The target is a tail assembly chaperone from a viral metagenome, or possibly one domain of it. The site is a largely helical surface, bordered by loops and a little strand, and the binder is a 121-residue nanobody.

Target sequence: MEGKNRPHPEKLGTEMVRPEVGVELGGKVRRLRMDLNAMCCFQEVTGKNLFDSEVASSISRGMTPADLRALLWACLVHEDKKLTIEQVGGWIGSDNMLEVAQGLSGAFANSMPPPEDTDPKG

Starting nanobody: QVQLQESGGGLVQAGGSLRLSCAASGRTSRINAIGWYRQAPGKERELVATIVIGIFSLYADSVRGRFTIARDNAKNTVYLQMNSLNPEDTAVYYCNAAVVLRRYFGPENYWGQGTQVTVSS

A model of the two together, with the target as the first chain:
């Protein structure tokens, strides 16, 4: 009967609060951030520019394991620059692939700018 | 808020093919990832294939090259084409949708009821 420390009141002011998506990796919860720096880190190690439409199409049809671990690593660099891609790859397995995919999806959603200009909408 | 309905499972001989379908209904506009997981008797549930919408698709190593996931946005349906099936693919296959209801909070998971795939040798 736990599950009770949740409520992050959605309208609690958006001042400086931006909770990040966490994924348990390597024995602790690590927060993922998919920002421009992460995209650059990914390109540096894979040679792939995620803004390139051909790269995006190829990944959308199926990301390789090497690209998956590189993307996950790139999303962790903001929190720990000493992590290696090999360490991160060692944390990914069949038992946590759901959480990894969900975490990357959430980090992508967080990377999109919210519509800041308040449109009058009903 | 999201309902998932699987279909297409059944019995097939080794080397054969099946196509699974998962129709999503309800508040589908907030689905961030949709795909397939499976659970064989006595084993943990494992990823088969998922589409992280707008970013990539991901496959388990054991199915890469044999299975293909595809999404039809107009019908809110995801398909799993399974070729070259072998007995180790025998499992209950579950559709999963990860839905982000609030920005900056983790997704909620919605699961279908599962469809049995049995591959006989």
């Amino acid at each position: 009967m736990e599950g009770k420390n949740r409520p992050h009141p959605e309208k609690l002011g958006t001042e400086m609060v931006r909770p990040e998506v966490g994924v348990e990796l390597g024995g602790k919860v690590r927060r993922l951030r998919m920002d421009l720096n992460a995209m650059c880190c990914f390109q540096e190690v894979t040679g792939k520019n995620l803004f390139d439409s051909e790269v995006a199409s190829s990944i959308s049809r199926g990301m390789t394991p090497a690209d998956l671990r590189a993307l996950l690593w790139a999303c962790l660099v903001h929190e720990d620059k000493k992590l290696t891609i090999e360490q991160v790859g060692g944390w990914i397995g069949s038992d946590n692939m759901l959480e990894v995919a969900q975490g990357l999806s959430g980090a992508f959603a967080n990377s999109m700018p919210p519509p800041e200009d308040t449109d009058p909408k009903g | 808020q999201v309902q998932l309905q699987e279909s297409g499972g059944g019995l097939v001989q080794a080397g054969g093919s099946l196509r699974l379908s998962c129709a999503a209904s309800g508040r589908t506009s907030r689905i961030n990832a949709i795909g397939w997981y499976r659970q064989a008797p006595g084993k943990e549930r494992e990823l088969v294939a998922t589409i992280v919408i707008g970013i990539f698709s991901l496959y388990a190593d054991s199915v890469r090259g044999r299975f293909t996931i595809a999404r039809d946005n107009a019908k809110n349906t995801v398909y799993l084409q399974m070729n070259s099936l072998n007995p180790e693919d025998t499992a209950v296959y579950y559709c999963n949708a990860a839905v982000v209801l609030r920005r900056y909070f983790g997704p909620e998971n919605y699961w279908g009821q599962g469809t049995q795939v049995t591959v006989s040798s």

Every structure and binding outcome here comes from computation, and nothing has been measured. Numbering runs sequentially along each chain, without an antibody scheme. Each candidate is compared with its parent sequence, the best design up to that point.

When introduced into the starting binder, Y59W and N109D are predicted to impair binding. In the parent, CDR2 Tyr59 rests on target Gly62, and CDR3 Asn109 hydrogen-bonds to target Gln102. The candidate cannot be placed reliably, so neither mutation can be singled out.

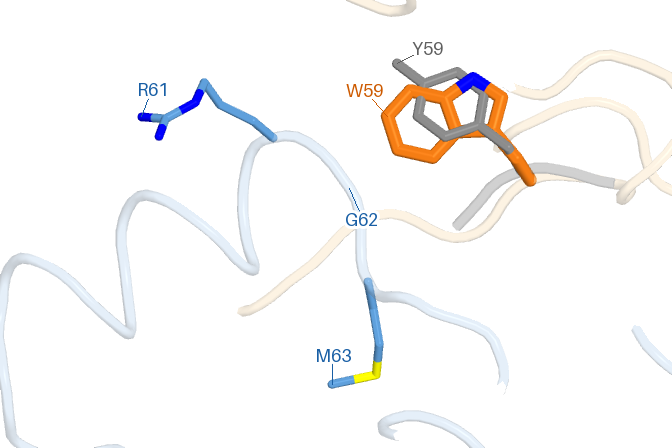
Y59W is overlaid on the parent's pose near target Arg61, Gly62 and Met63, with the old side chain gray, the new one orange and target residues blue. Throughout, dashed lines are the polar contacts of just the one model drawn; the text goes by what most predictions agree on, which may be fewer bonds.

What L58S and R102K produce is weaker predicted binding. Binder Leu58 lies against target Leu68 and Met97, whereas binder Arg102 only grazes the target. No dependable pose emerges, but putting serine on that hydrophobic patch is a plausible cost.

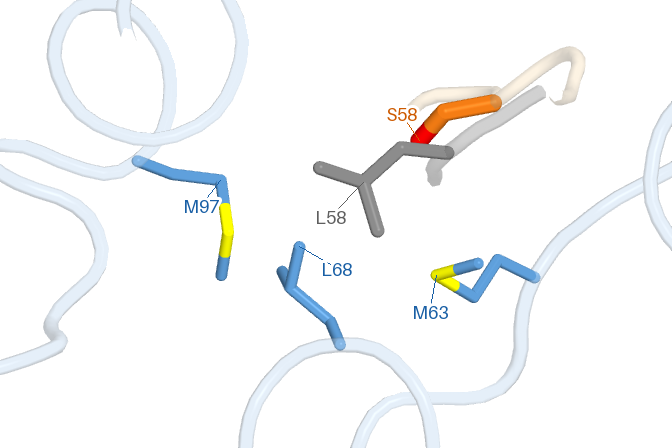
L58S is shown beside target Met63, Leu68 and Met97.

In the presence of I55F, modelled binding appears greatly enhanced. This CDR2 isoleucine packs only against target Phe108, while phenylalanine also reaches Met34, Ile59 and Leu71. The ring probably fills a hydrophobic pocket more completely, outweighing a hydrogen bond lost from framework Arg64. This becomes the parent sequence.

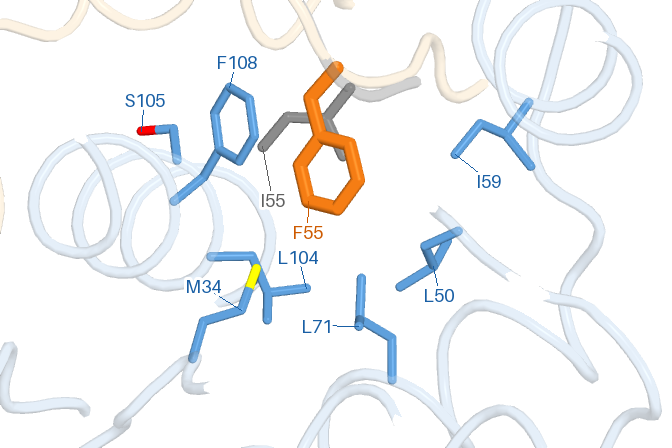
I55F is shown among target Met34, Ile59, Leu71 and Phe108.

Once I53Q, F55L and G106Y are introduced, the nanobody is predicted to become a weaker binder. Binder position 53 stays marginal, and Leu55 loses target Ile59 and Leu71. New contacts from CDR3 Tyr106 to target Val21 and the Glu99 backbone bring no net benefit.

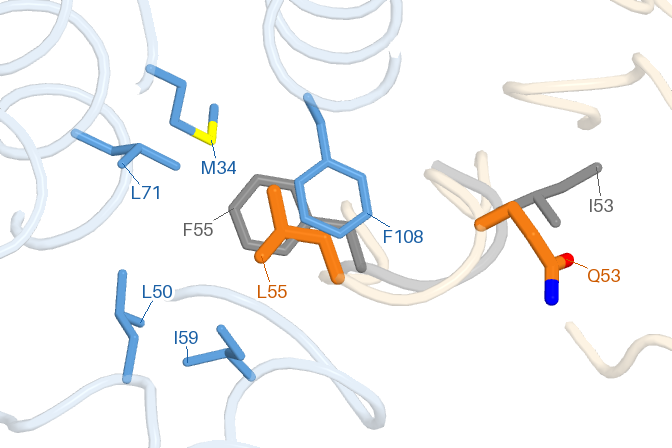
F55L and I53Q are shown with target Met34, Ile59, Leu71 and Phe108.

Introduced together, A33V, S57T and Y104G improve predicted binding. CDR1 Val33 gains packing against target Gln102, and CDR2 Thr57 keeps serine's hydrogen bonds to the backbone of target Ile59, Ser60 and Met63. CDR3 Gly104 brushes target residues 19 to 21, where tyrosine had no stable contact. Glycine may help the loop settle, since binder Val100 and Arg102 also gain contacts, but the credit cannot be divided. All three are carried forward.

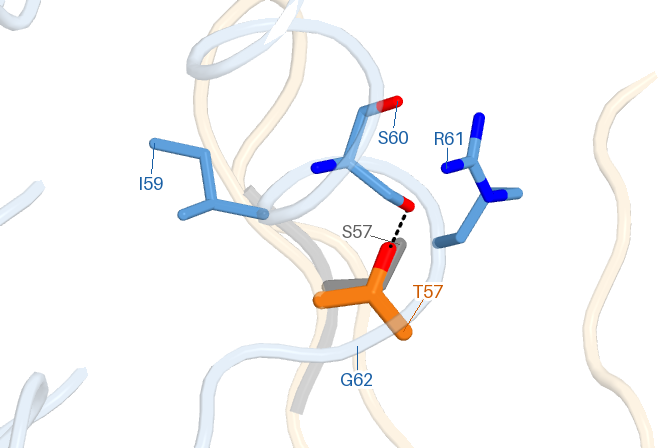
S57T is shown beside target Ile59, Ser60, Arg61 and Gly62.

What N96S and F105Y produce in CDR3 is essentially unaltered predicted binding. Binder position 96 remains peripheral, and Tyr105 adds target Val29 to the existing Gly22 contact. Losses elsewhere, including framework Tyr37 against target Leu98, may cancel the gains. The parent sequence stays.

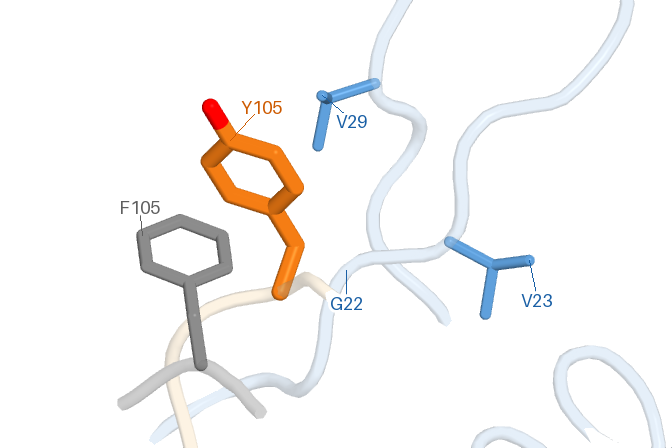
F105Y is shown with target Gly22, Val23 and Val29.

With T57Y, L101R and G104A present, computed binding appears sharply diminished. Binder Tyr57 leans on target Ser60 but loses the hydrogen bonds to Ile59 and Ser60, and both mutated CDR3 positions lose their light contacts. The pose shifts, parting binder Phe55 from target Ile59, which suggests a disturbed hydrophobic core.

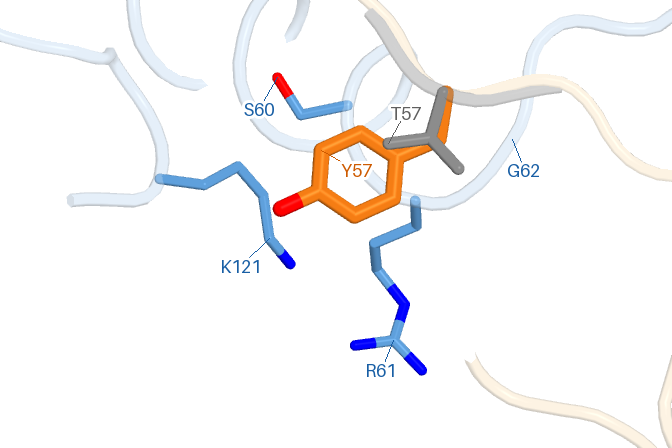
T57Y is shown near target Ser60, Arg61 and Gly62, with the parent overlaid on the new pose.

Once T57H is introduced, the nanobody is expected to bind more weakly. Histidine keeps the backbone hydrogen bonds and adds packing on target Ser60, while binder Phe56 loses target Leu71. That loss also accompanies the neutral N96S and F105Y, so the contacts explain little. Perhaps β-branched threonine better supports an extended backbone.

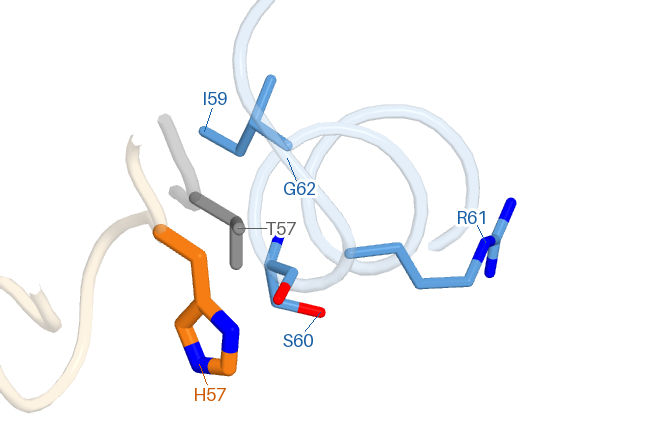
T57H is shown beside target Ile59, Ser60, Arg61 and Gly62.

When introduced into the parent sequence, F55M and F105L impair predicted binding. Binder Met55 holds target Met34 and Phe108 but not Ile59 or Leu71, and binder Leu105 comes away from target Gly22. Both remain hydrophobic, so shape is the likelier issue.

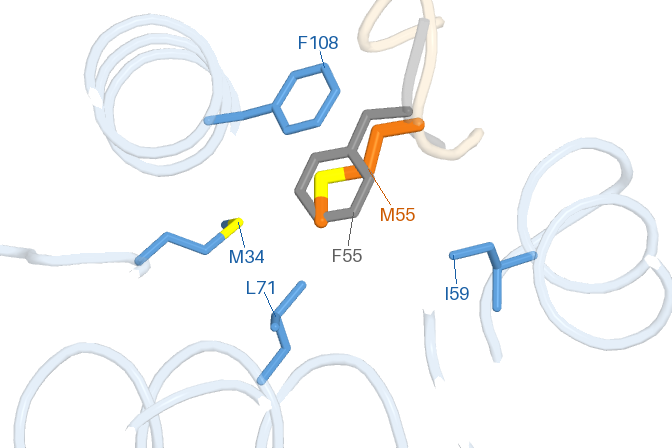
F55M is shown among target Met34, Ile59, Leu71 and Phe108.

What T57Q and N109S produce is about the same modelled affinity. Binder Gln57 preserves the backbone hydrogen bonds and lies along target Ser60 and Arg61. Binder Ser109 gives up the hydrogen bond to target Gln102, which gains one from the backbone of binder Val99, possibly in compensation. Neither mutation is kept.

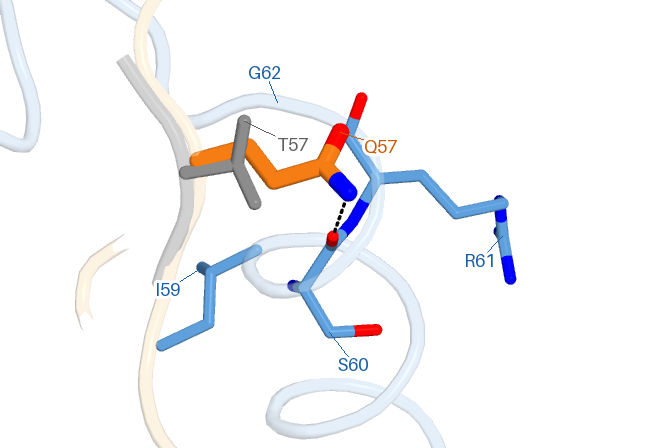
T57Q is shown beside target Ile59, Ser60, Arg61 and Gly62.

In the presence of F105S, predicted binding appears largely unaffected. The ring's contact with target Gly22 disappears, as do those between binder Arg102 and target Asn110, so these apparently contribute little. The parent keeps Phe105.

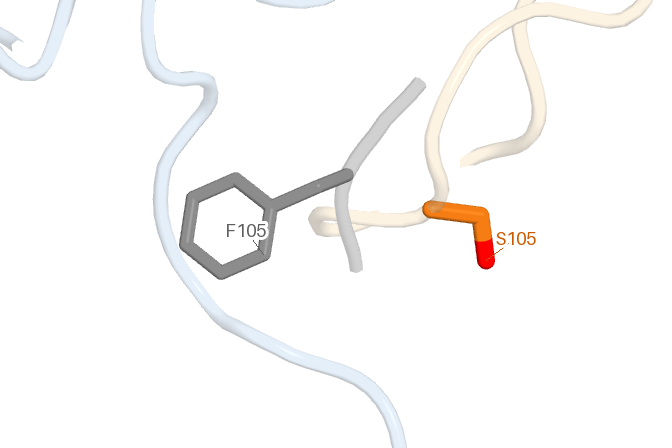
F105S is shown with the parent overlaid on the new pose and no target residue near enough to draw.

Once F55G and G104S are introduced, the nanobody is predicted to become a far weaker binder. There is no trustworthy pose to inspect. Glycine removes the ring that sits among target Met34, Ile59, Leu71 and Phe108, probably a greater cost than altering the lightly engaged binder Gly104.

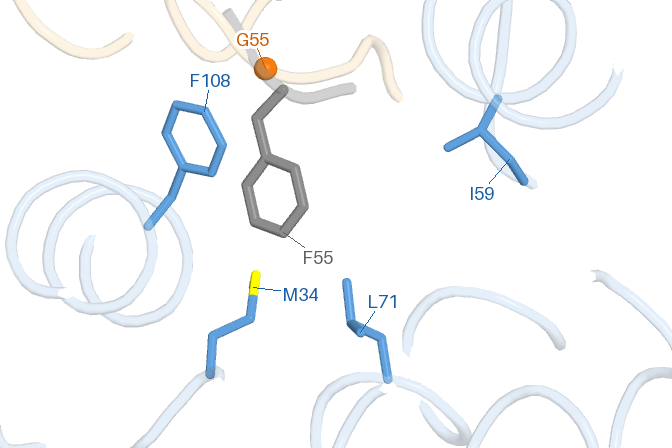
F55G is shown among target Met34, Ile59, Leu71 and Phe108.

Introduced into this binder, F55N and L58T severely impair computed binding. The placement is again uncertain. Both put smaller, more polar side chains where the parent meets hydrophobic surface, at the target's Phe108 pocket and its Leu68 and Met97 patch, and burying polar groups without partners is generally costly.

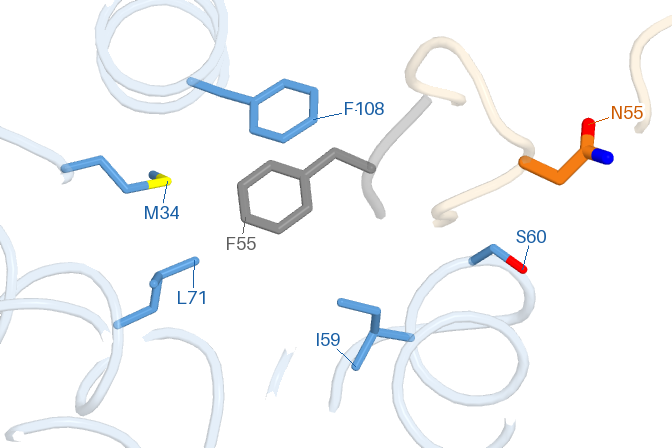
F55N is overlaid on the parent's pose among target Met34, Ile59, Leu71 and Phe108.

What N32Q, F56Y and Y59N produce is much weaker predicted binding, with no reliable pose. In the parent, Asn32 skims target Ser105, Tyr59 covers target Gly62, and Phe56 nestles among target Ile59, Met63, Leu71 and Leu104. A hydroxyl may be unwelcome in that nonpolar cluster, though the other mutations could contribute.

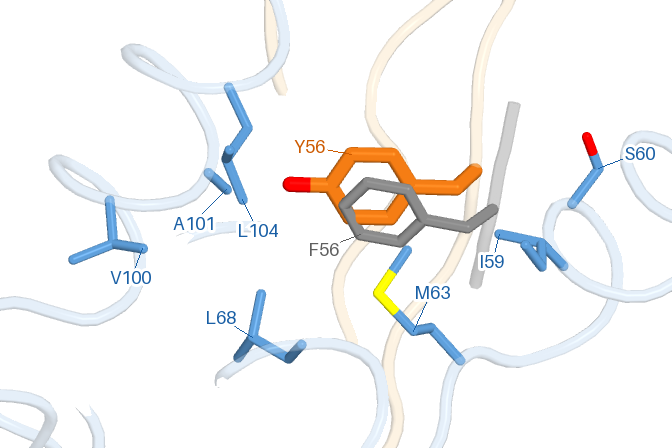
F56Y is shown among target Ile59, Met63, Leu68 and Leu104.

With V52L and T57L present, modelled binding appears greatly diminished. CDR2 Leu52 adds target Leu104 to Ala101 and Ser105, but binder Phe56 loses that same leucine, hinting at crowding. Binder Leu57, like tyrosine earlier, lies on target Ser60 while losing the hydrogen bonds to Ile59 and Ser60, and binder Phe55 again leaves target Ile59.

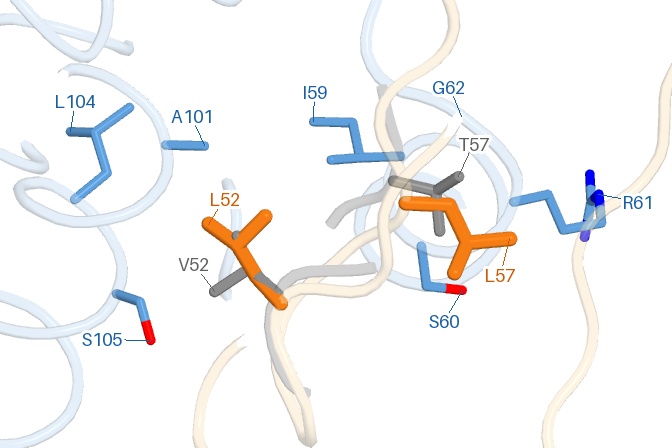
T57L and V52L are shown with target Ile59, Ser60, Arg61, Ala101, Leu104 and Ser105.

Once N32G and R103S are introduced, the nanobody is predicted to become a tighter binder. CDR1 position 32 still only skims target Ser105. CDR3 Ser103 settles against target Pro19, whereas the arginine hovered by target Arg18, so relief of charge repulsion may contribute. Binder Phe56 also gains target Leu68, and the binder's Val99 backbone bonds to target Gln102. Neither mutation is tested alone, and both join the parent sequence.

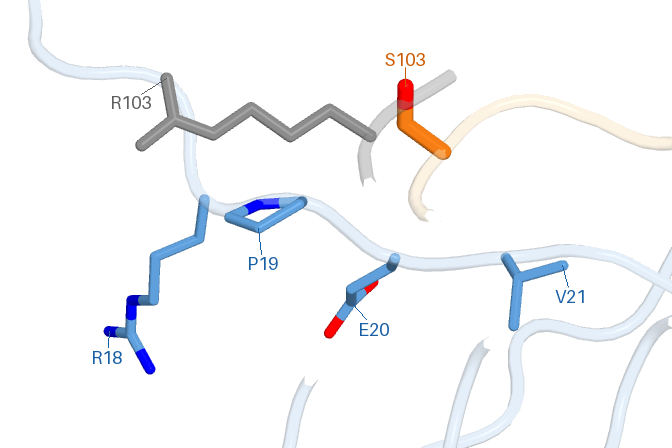
R103S is shown beside target Arg18, Pro19, Glu20 and Val21.

When introduced into this parent, F55L and S103N have little effect on predicted binding. Binder Leu55 again loses target Ile59 and Leu71, while binder Asn103 keeps target Pro19 and adds a hydrogen bond to the Glu20 backbone. That bond may offset the poorer packing, or leucine may suffice in this background. The parent sequence stays.

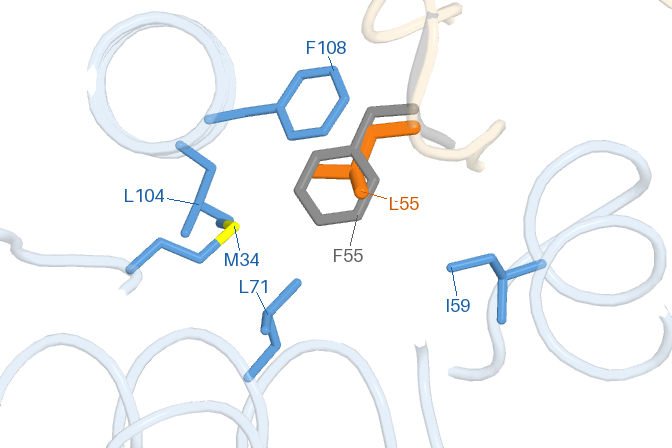
F55L is shown among target Met34, Ile59, Leu71, Leu104 and Phe108.

What T50W, V52Q and F56V produce in CDR2 is far weaker computed binding. In the parent, Thr50 makes no lasting contact, Val52 meets target Ala101 and Ser105, and Phe56 occupies its hydrophobic cluster. Shrinking that ring is a natural suspect, but without a credible pose the cause stays open.

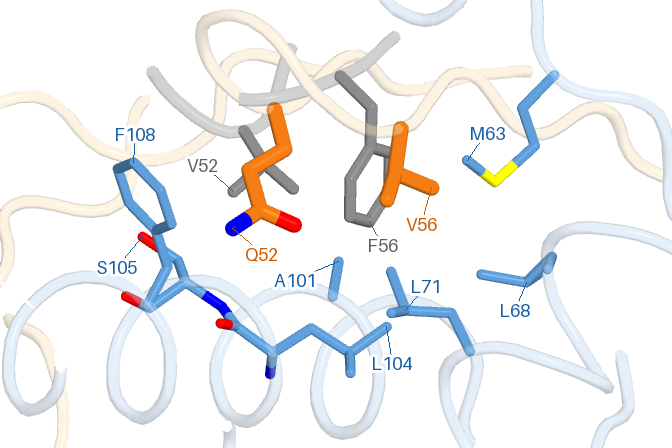
F56V and V52Q are shown with target Met63, Leu68, Leu71, Ala101, Leu104 and Ser105.

The best design overall carries N32G, A33V, I55F, S57T, R103S and Y104G. It is predicted to bind far better than the starting nanobody, through a confidently modelled interface.

Final sequence: QVQLQESGGGLVQAGGSLRLSCAASGRTSRIGVIGWYRQAPGKERELVATIVIGFFTLYADSVRGRFTIARDNAKNTVYLQMNSLNPEDTAVYYCNAAVVLRSGFGPENYWGQGTQVTVSS

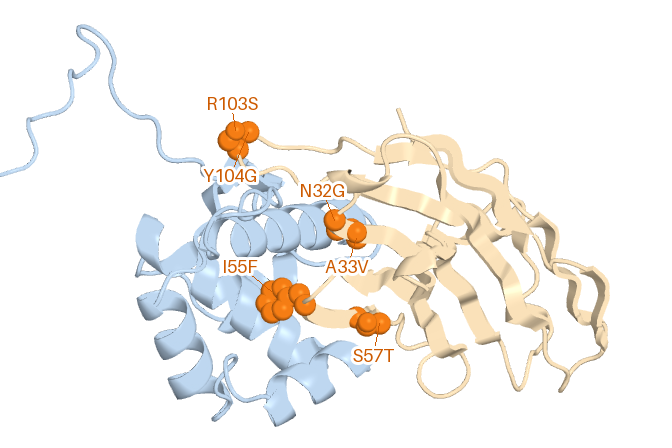
The whole final complex is shown with the target pale blue, the binder pale orange and the mutated side chains as orange spheres.

The predictions favor a binder anchored by a hydrophobic CDR2. Phenylalanine at binder position 55, reaching target Met34, Ile59, Leu71 and Phe108, is the only gain isolated by a single mutation, although leucine is tolerated in one background. Combined mutations suggest keeping binder Phe56, Leu58 and a compact Val52 beside it. Binder position 57 should pair with the backbone of target Ile59, Ser60 and Met63, with threonine a good choice and glutamine tolerated alongside N109S.

Around that core, the models favor the binder's Gly32 and Val33 in CDR1 together with small CDR3 residues, Ser103 and Gly104, against target Pro19 to Gly22, while binder position 105 is more forgiving. They argue against tiny or polar replacements for the CDR2 hydrophobic anchors, and against histidine, tyrosine or leucine at binder position 57.